Design review: an 87-residue minibinder against a DUF4164 family protein

The target is a DUF4164 family protein from an unclassified member of the Leptolyngbyaceae, and the sequence shown may be one domain of it. Every structure and every binding outcome below comes from computation; nothing here has been measured in a laboratory.

Target sequence: MTSPSSTHSDDRIDILIDQVGRLTEGITEFRLLMERSSAEFRADLAEFRTDMAELKTTVQRQAATAEHLVQTTDRLVRIVETLIQRQQAESIAD
Starting binder sequence: SSDKDKDKKAKEVQKAMKEILKLQKEVVKAVKEGDIPEVIKALEKLIERIEDGIESLIKNGNPPAAISFFKSVLDIYRVLLKKLKSL

The starting design is a three-helix minibinder that sits along a helical stretch of the target. Its first helix supplies most of the contacts. Binder Met17 packs against the target's Gln62, Thr65, Ala66 and Leu69, and Leu21 and Gln24 continue toward Leu76. Helix 3 adds Phe69 and Tyr77 against the same middle region, then Leu80, Lys83 and Leu84 farther along, where Lys83 forms a salt bridge with the target's Glu81. Ile36 and Leu87 cover the far end, near Leu83 and Gln87. The target surface is mixed: nonpolar side chains alternate with polar and charged ones.

Round 1 makes Gln14→His + Leu21→Phe + Gly34→Ala + Leu84→Tyr. The set is predicted to be deleterious, so the parent sequence stays. In the parent, Gln14 hydrogen-bonds to the target's Thr65, Leu21 packs on His68, Leu69 and Thr72, Leu84 packs on Val80 and Ile84, and Gly34 lies only loosely near Leu83. The model settles on no trustworthy pose for the variant, so its new contacts cannot be read. Larger aromatic rings at 21 and 84 may fit poorly, but the mutations are not separated.

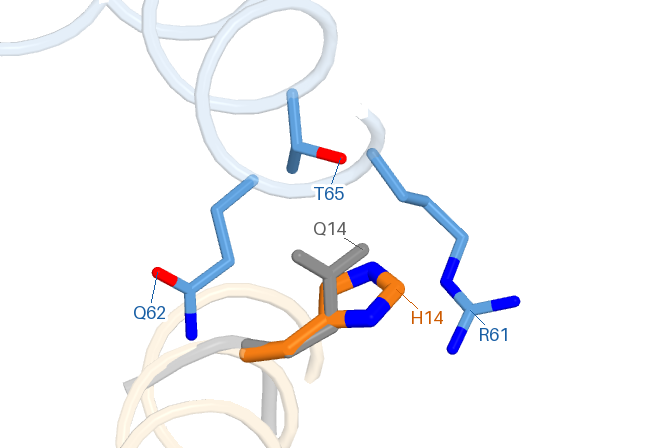
Gln14→His near the target's Arg61, Gln62 and Thr65, with the variant laid onto the earlier pose; old side chain gray, new one orange, target residues blue. Only one of the repeated predictions is pictured each time, with dashes for its possible hydrogen bonds; some don't hold up in repeat predictions, and the text doesn't count them.

Round 2 makes Ala10→Leu + Lys11→Leu + Lys83→Trp + Leu87→Lys. The modelled interaction gets much weaker, and the parent sequence is kept. Before the change, the backbone of Ala10 hydrogen-bonds to the target's Gln62, Lys11 lies close to Gln62, Lys83 pairs with Glu81 and packs on Ile84, and Leu87 packs on Ile84, Gln87 and Gln88. Again the variant has no dependable pose. Trp cannot keep the salt bridge to Glu81, which may contribute, though no single mutation can be blamed.

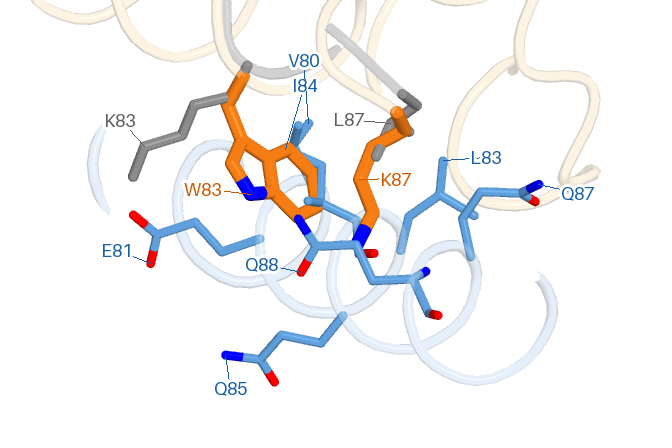
Lys83→Trp and Leu87→Lys near the target's Glu81, Ile84, Gln87 and Gln88, with the variant laid onto the earlier pose.

Round 3 makes one mutation, Asp7→Ile, near the start of helix 1. It is predicted to be beneficial and becomes part of the parent sequence. Asp7 has no steady contact with the target, whereas Ile7 packs on Asp51, Glu54 and Leu55. Nearby, binder Lys4 gains salt bridges with the target's Glu47 and Asp51, and Asp3 reaches Met52. A few contacts farther along helix 1 are lost. The likely reason is the added nonpolar contact with Leu55.

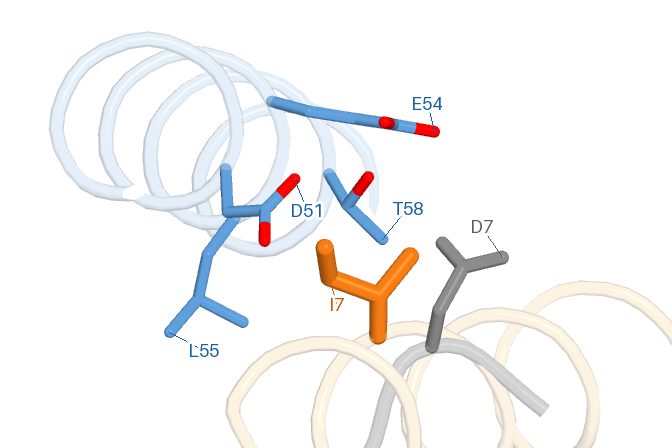
Asp7→Ile near the target's Asp51, Glu54, Leu55 and Thr58, with the old binder laid onto the new pose.

Round 4 makes Gln14→Phe + Lys18→Ala + Leu21→Ile + Leu84→Met. The set is predicted to be strongly deleterious, and the parent sequence stands. Phe14 still packs on the target's Arg61 and adds packing on Thr65, but gives up Gln14's hydrogen bond to Thr65. Ile21 keeps His68 and Leu69, Met84 keeps Val80 and Ile84, and position 18 remains a marginal neighbor of Thr65. These modest differences do not explain so large a drop.

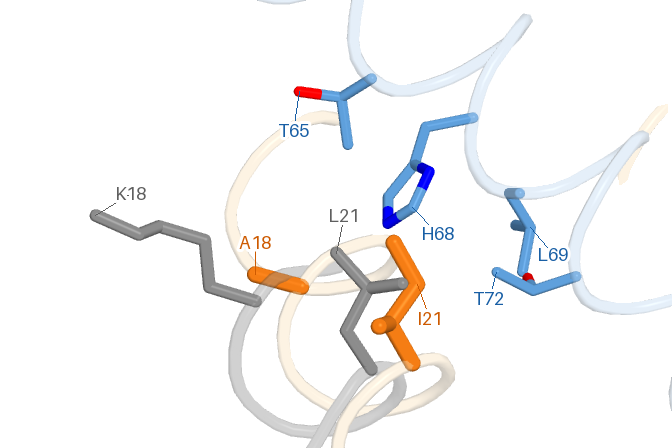
Leu21→Ile and Lys18→Ala near the target's Thr65, His68, Leu69 and Thr72.

Round 5 tests Leu21→Asn alone. Its predicted effect is neutral, so the parent sequence is unchanged. Leu21 packs on the target's His68 and Leu69; Asn21 replaces that packing with a hydrogen bond to His68. The polar contact may offset the nonpolar one that is lost.

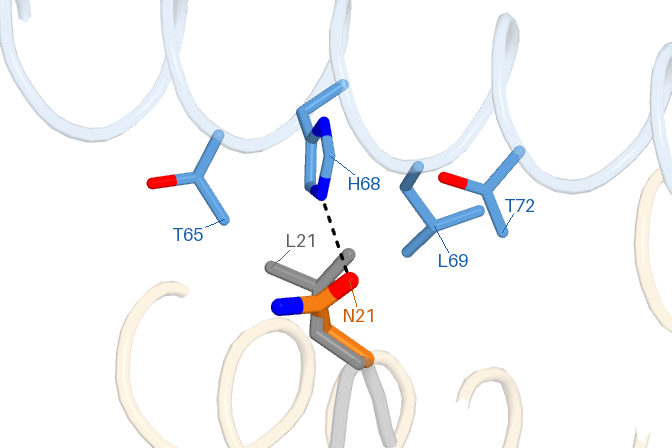
Leu21→Asn near the target's Thr65, His68, Leu69 and Thr72.

Round 6 makes Asp3→Ile, one helical turn before position 7. The modelled interaction gets stronger, and the mutation is carried forward. Asp3 already packs on the target's Phe48 and Met52; Ile3 keeps both and adds Asp51, while binder Lys6 now packs on Leu55. A nonpolar side chain probably suits Phe48 and Met52 better than a charged one.

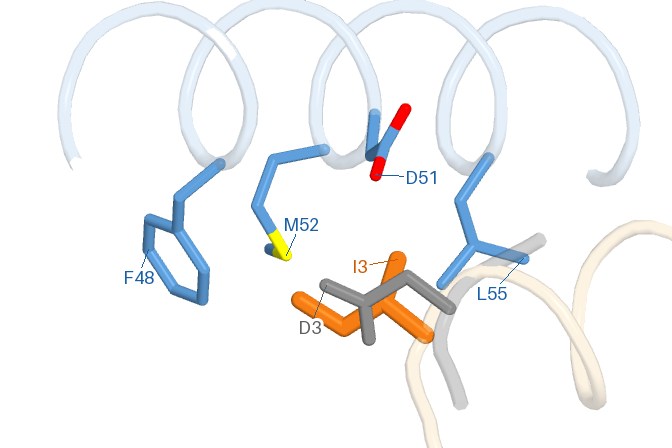
Asp3→Ile near the target's Phe48, Asp51, Met52 and Leu55.

Round 7 trims a side chain with Val31→Ala. The prediction barely moves, and the parent sequence remains. Val31 packs on the target's Ile79, while the smaller Ala31 only grazes Ile79, Val80 and Leu83. Binder Val28 also loses its packing on Ile79. The design seems to depend little on this patch.

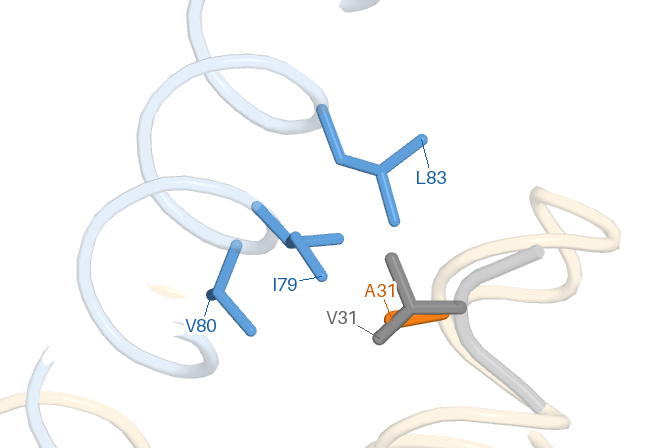
Val31→Ala near the target's Ile79, Val80 and Leu83.

Round 8 makes Lys4→Ala + Leu21→Tyr + Ile36→Ala + Ile76→Val. The modelled interaction gets much weaker, and the parent sequence is retained. Lys4 loses its salt bridges with the target's Glu47 and Asp51, and Ile36 loses its packing on Leu83 and Gln87. Tyr21 still packs on His68 and Leu69, and Val76 still packs on Thr73. Loss of the charge pairs and the nonpolar contact may both matter, but the round does not isolate either.

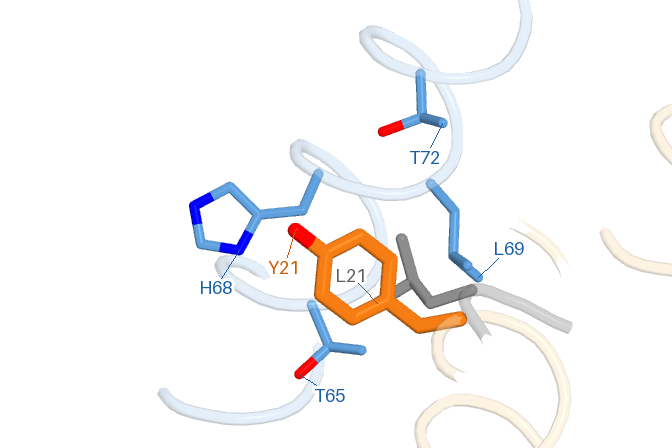
Leu21→Tyr near the target's Thr65, His68, Leu69 and Thr72.

Round 9 makes Lys18→Gln. It is predicted to be neutral, leaving the parent sequence as it was. Both side chains sit at the margin of the target's Thr65, so there is little contact to change. Binder Val28 loses its packing on Ile79, with no visible cost.

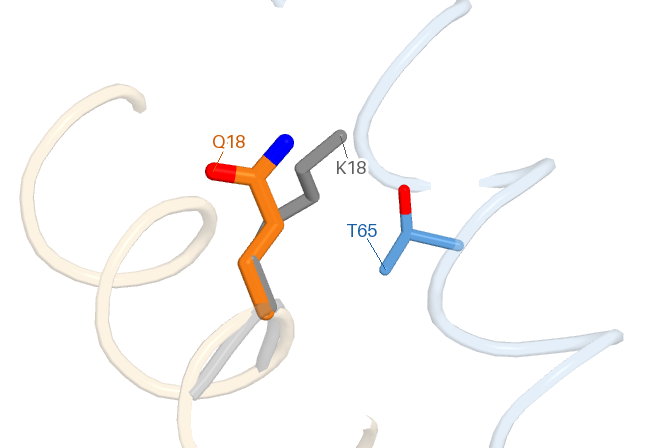
Lys18→Gln near the target's Thr65.

Round 10 makes Ile7→Glu + Lys11→Glu + Val13→Ile + Lys18→Arg. Taken together, the mutations are predicted to make no real difference, and the parent sequence stays. Glu7 packs on the target's Leu55 and Thr58 and hydrogen-bonds to Thr58. Lys11 gives up its salt bridge with Glu54, but Glu11 forms one with Arg61. Ile13 keeps Gln62, and Arg18 remains peripheral. One charge pair replacing another may help explain the balance.

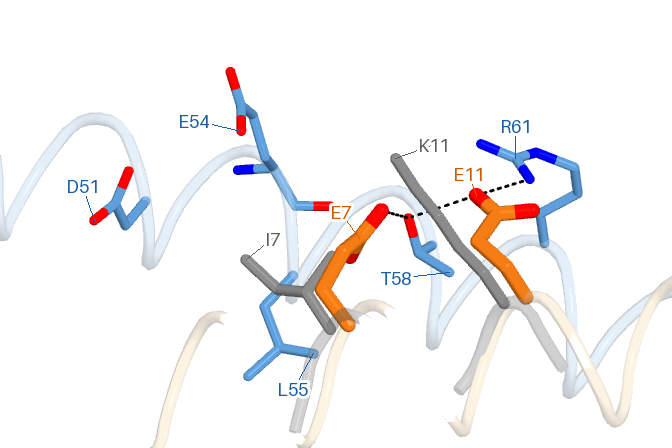
Ile7→Glu and Lys11→Glu near the target's Asp51, Glu54, Leu55, Thr58 and Arg61.

Round 11 makes Gln24→Asn. The predicted effect is neutral, and the parent sequence holds. Gln24's side chain hydrogen-bonds to the backbone of the target's Leu69 and to Thr73, and packs on Thr72 and Leu76. The shorter Asn24 keeps only Thr72. Elsewhere, binder Leu21 gains Thr72 and Val31 gains Leu83, which may compensate in part.

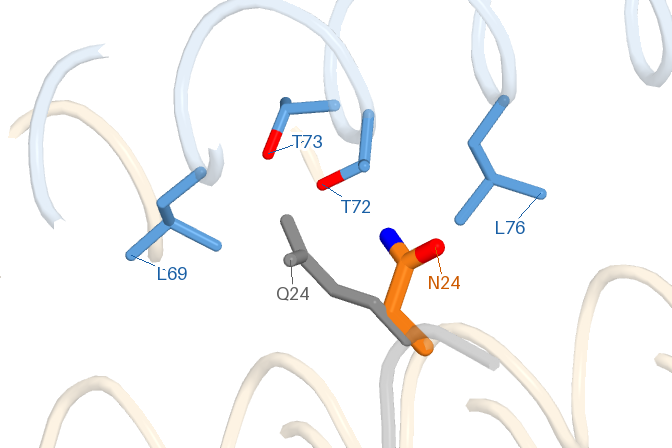
Gln24→Asn near the target's Leu69, Thr72, Thr73 and Leu76.

Round 12 makes Ile20→Val. It too is predicted to be neutral, so nothing is carried forward. Both residues pack on the target's Leu69, and the slightly smaller side chain appears sufficient.

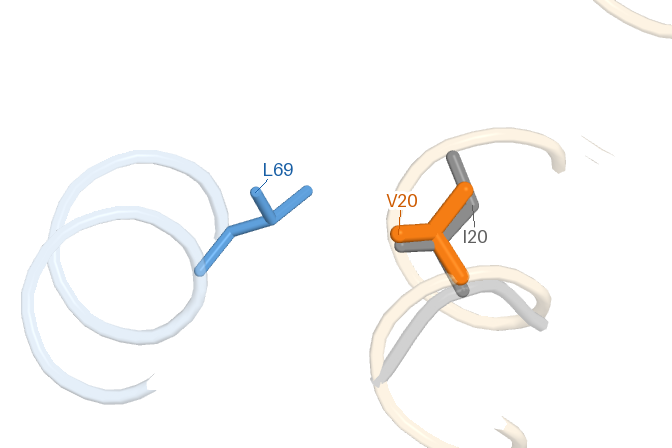
Ile20→Val near the target's Leu69.

Round 13 makes Ala10→Ser + Gln14→Ile + Leu21→Ile + Val31→Ala. The set is predicted to be beneficial, and all four mutations enter the parent sequence. Ala10 hydrogen-bonds to the target's Gln62 through its backbone; Ser10 does so through its side chain. Ile14 gives up Gln14's hydrogen bonds to Thr65 and the backbone of Gln62, but packs on Arg61 and Gln62. Ile21 keeps His68 and Leu69, and Ala31 touches its neighbors only lightly. The contacts do not show which mutation brings the gain.

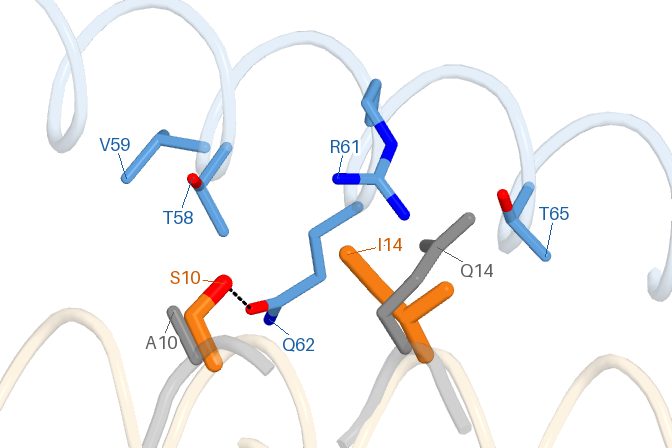
Gln14→Ile and Ala10→Ser near the target's Thr58, Val59, Arg61, Gln62 and Thr65.

Round 14 makes Val28→Ala. The modelled interaction is essentially unchanged, and the parent sequence is kept. Val28 packs on the target's Leu76; Ala28 makes only light contact with Leu76 and Ile79. This side chain's bulk seems to add little.

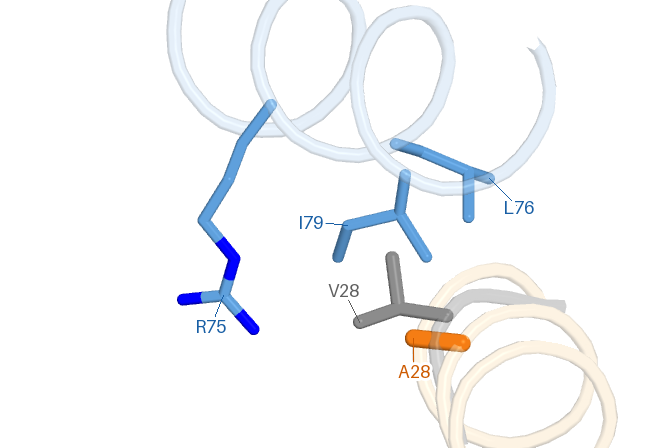
Val28→Ala near the target's Arg75, Leu76 and Ile79.

Round 15 makes Leu80→Ser. The prediction is neutral once more, with no change to the parent sequence. Leu80 packs on the target's Val77, Val80 and Glu81, while Ser80 is left with slight contact to the two valines. Binder Val28 regains Ile79 and Lys83 regains Ile84, which may soften the loss.

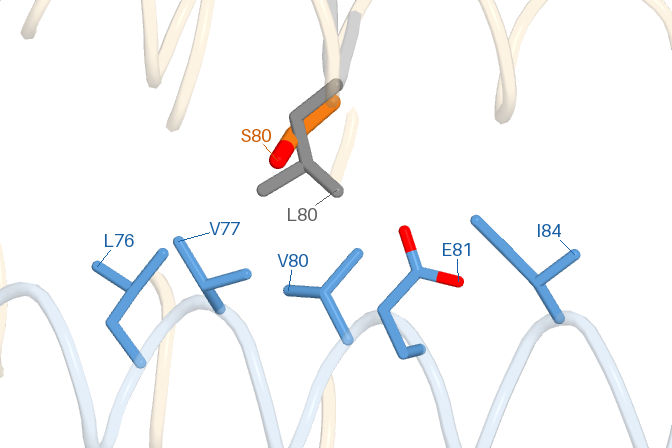
Leu80→Ser near the target's Leu76, Val77, Val80, Glu81 and Ile84.

Round 16 makes Val13→Met + Ile14→Met + Val39→Phe + Leu80→Asn. The set is predicted to be strongly deleterious and is not adopted. The binder takes up a different pose: Met13 loses the target's Gln62, Met14 moves to Leu55, Thr58 and Val59, Phe39 packs on Thr73 and Val77, and Asn80 keeps only Val77. New contacts do not rescue the prediction, and the shifted pose prevents assigning the loss to one residue.

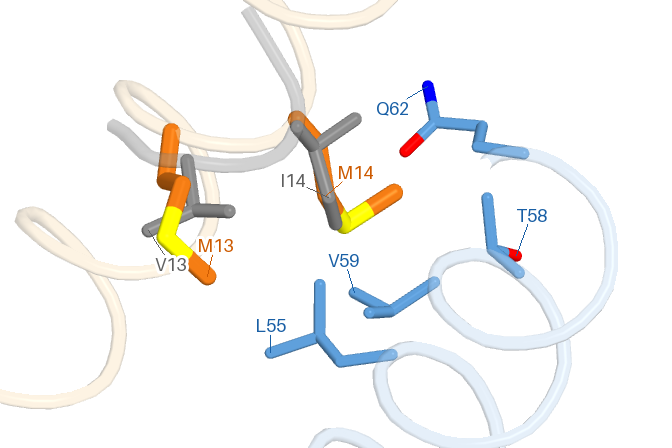
Ile14→Met and Val13→Met near the target's Leu55, Thr58, Val59 and Gln62, with the old binder laid onto the new pose.

The best design overall is therefore the parent sequence set in round 13, carrying Asp3→Ile, Asp7→Ile, Ala10→Ser, Gln14→Ile, Leu21→Ile and Val31→Ala. It is predicted to bind far better than the starting design, with a confidently modelled interface.

Final binder sequence: SSIKDKIKKSKEVIKAMKEIIKLQKEVVKAAKEGDIPEVIKALEKLIERIEDGIESLIKNGNPPAAISFFKSVLDIYRVLLKKLKSL

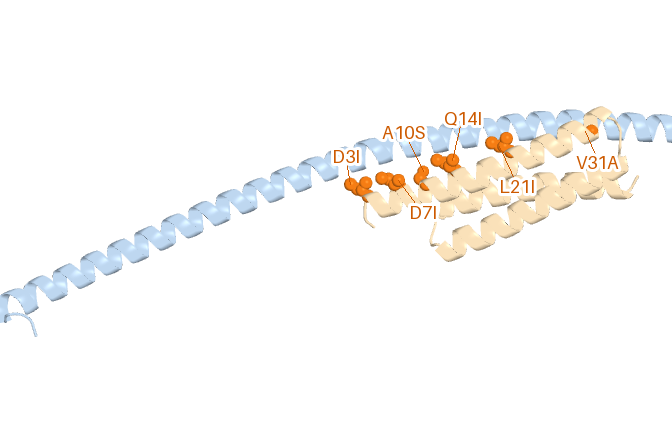
The whole final complex, target pale blue and binder pale orange, with side chains that differ from the start shown as orange spheres.

For this target, the predictions favor extending the contact at the start of helix 1. Nonpolar side chains at binder positions 3 and 7 meet the target's Phe48, Met52 and Leu55, and each Asp→Ile mutation helps on its own; Glu at 7 is tolerated within a neutral set. Lysines suit the acidic neighbors: Lys4 for Glu47 and Asp51, Lys11 for Glu54, and Lys83 for Glu81. Their individual value is unproven, and Glu11 can pair with Arg61 instead. In the middle, Met17 and Phe69 pack around Leu69 and are never varied, so keeping them is the cautious choice. Position 10 can hold Gln62 with a small Ser, and position 14 accepts Ile in a favorable set, whereas His, Phe and Met there appear only in unfavorable ones. Positions 18, 20, 24, 28, 31 and 80 tolerate the modest single changes tried, so they offer room to adjust other properties. It is best to avoid stripping Lys4 and Ile36 together, replacing Lys83 and Leu87 together, or bundling larger side chains at 13, 14 and 39, while remembering that those warnings come from combined mutations.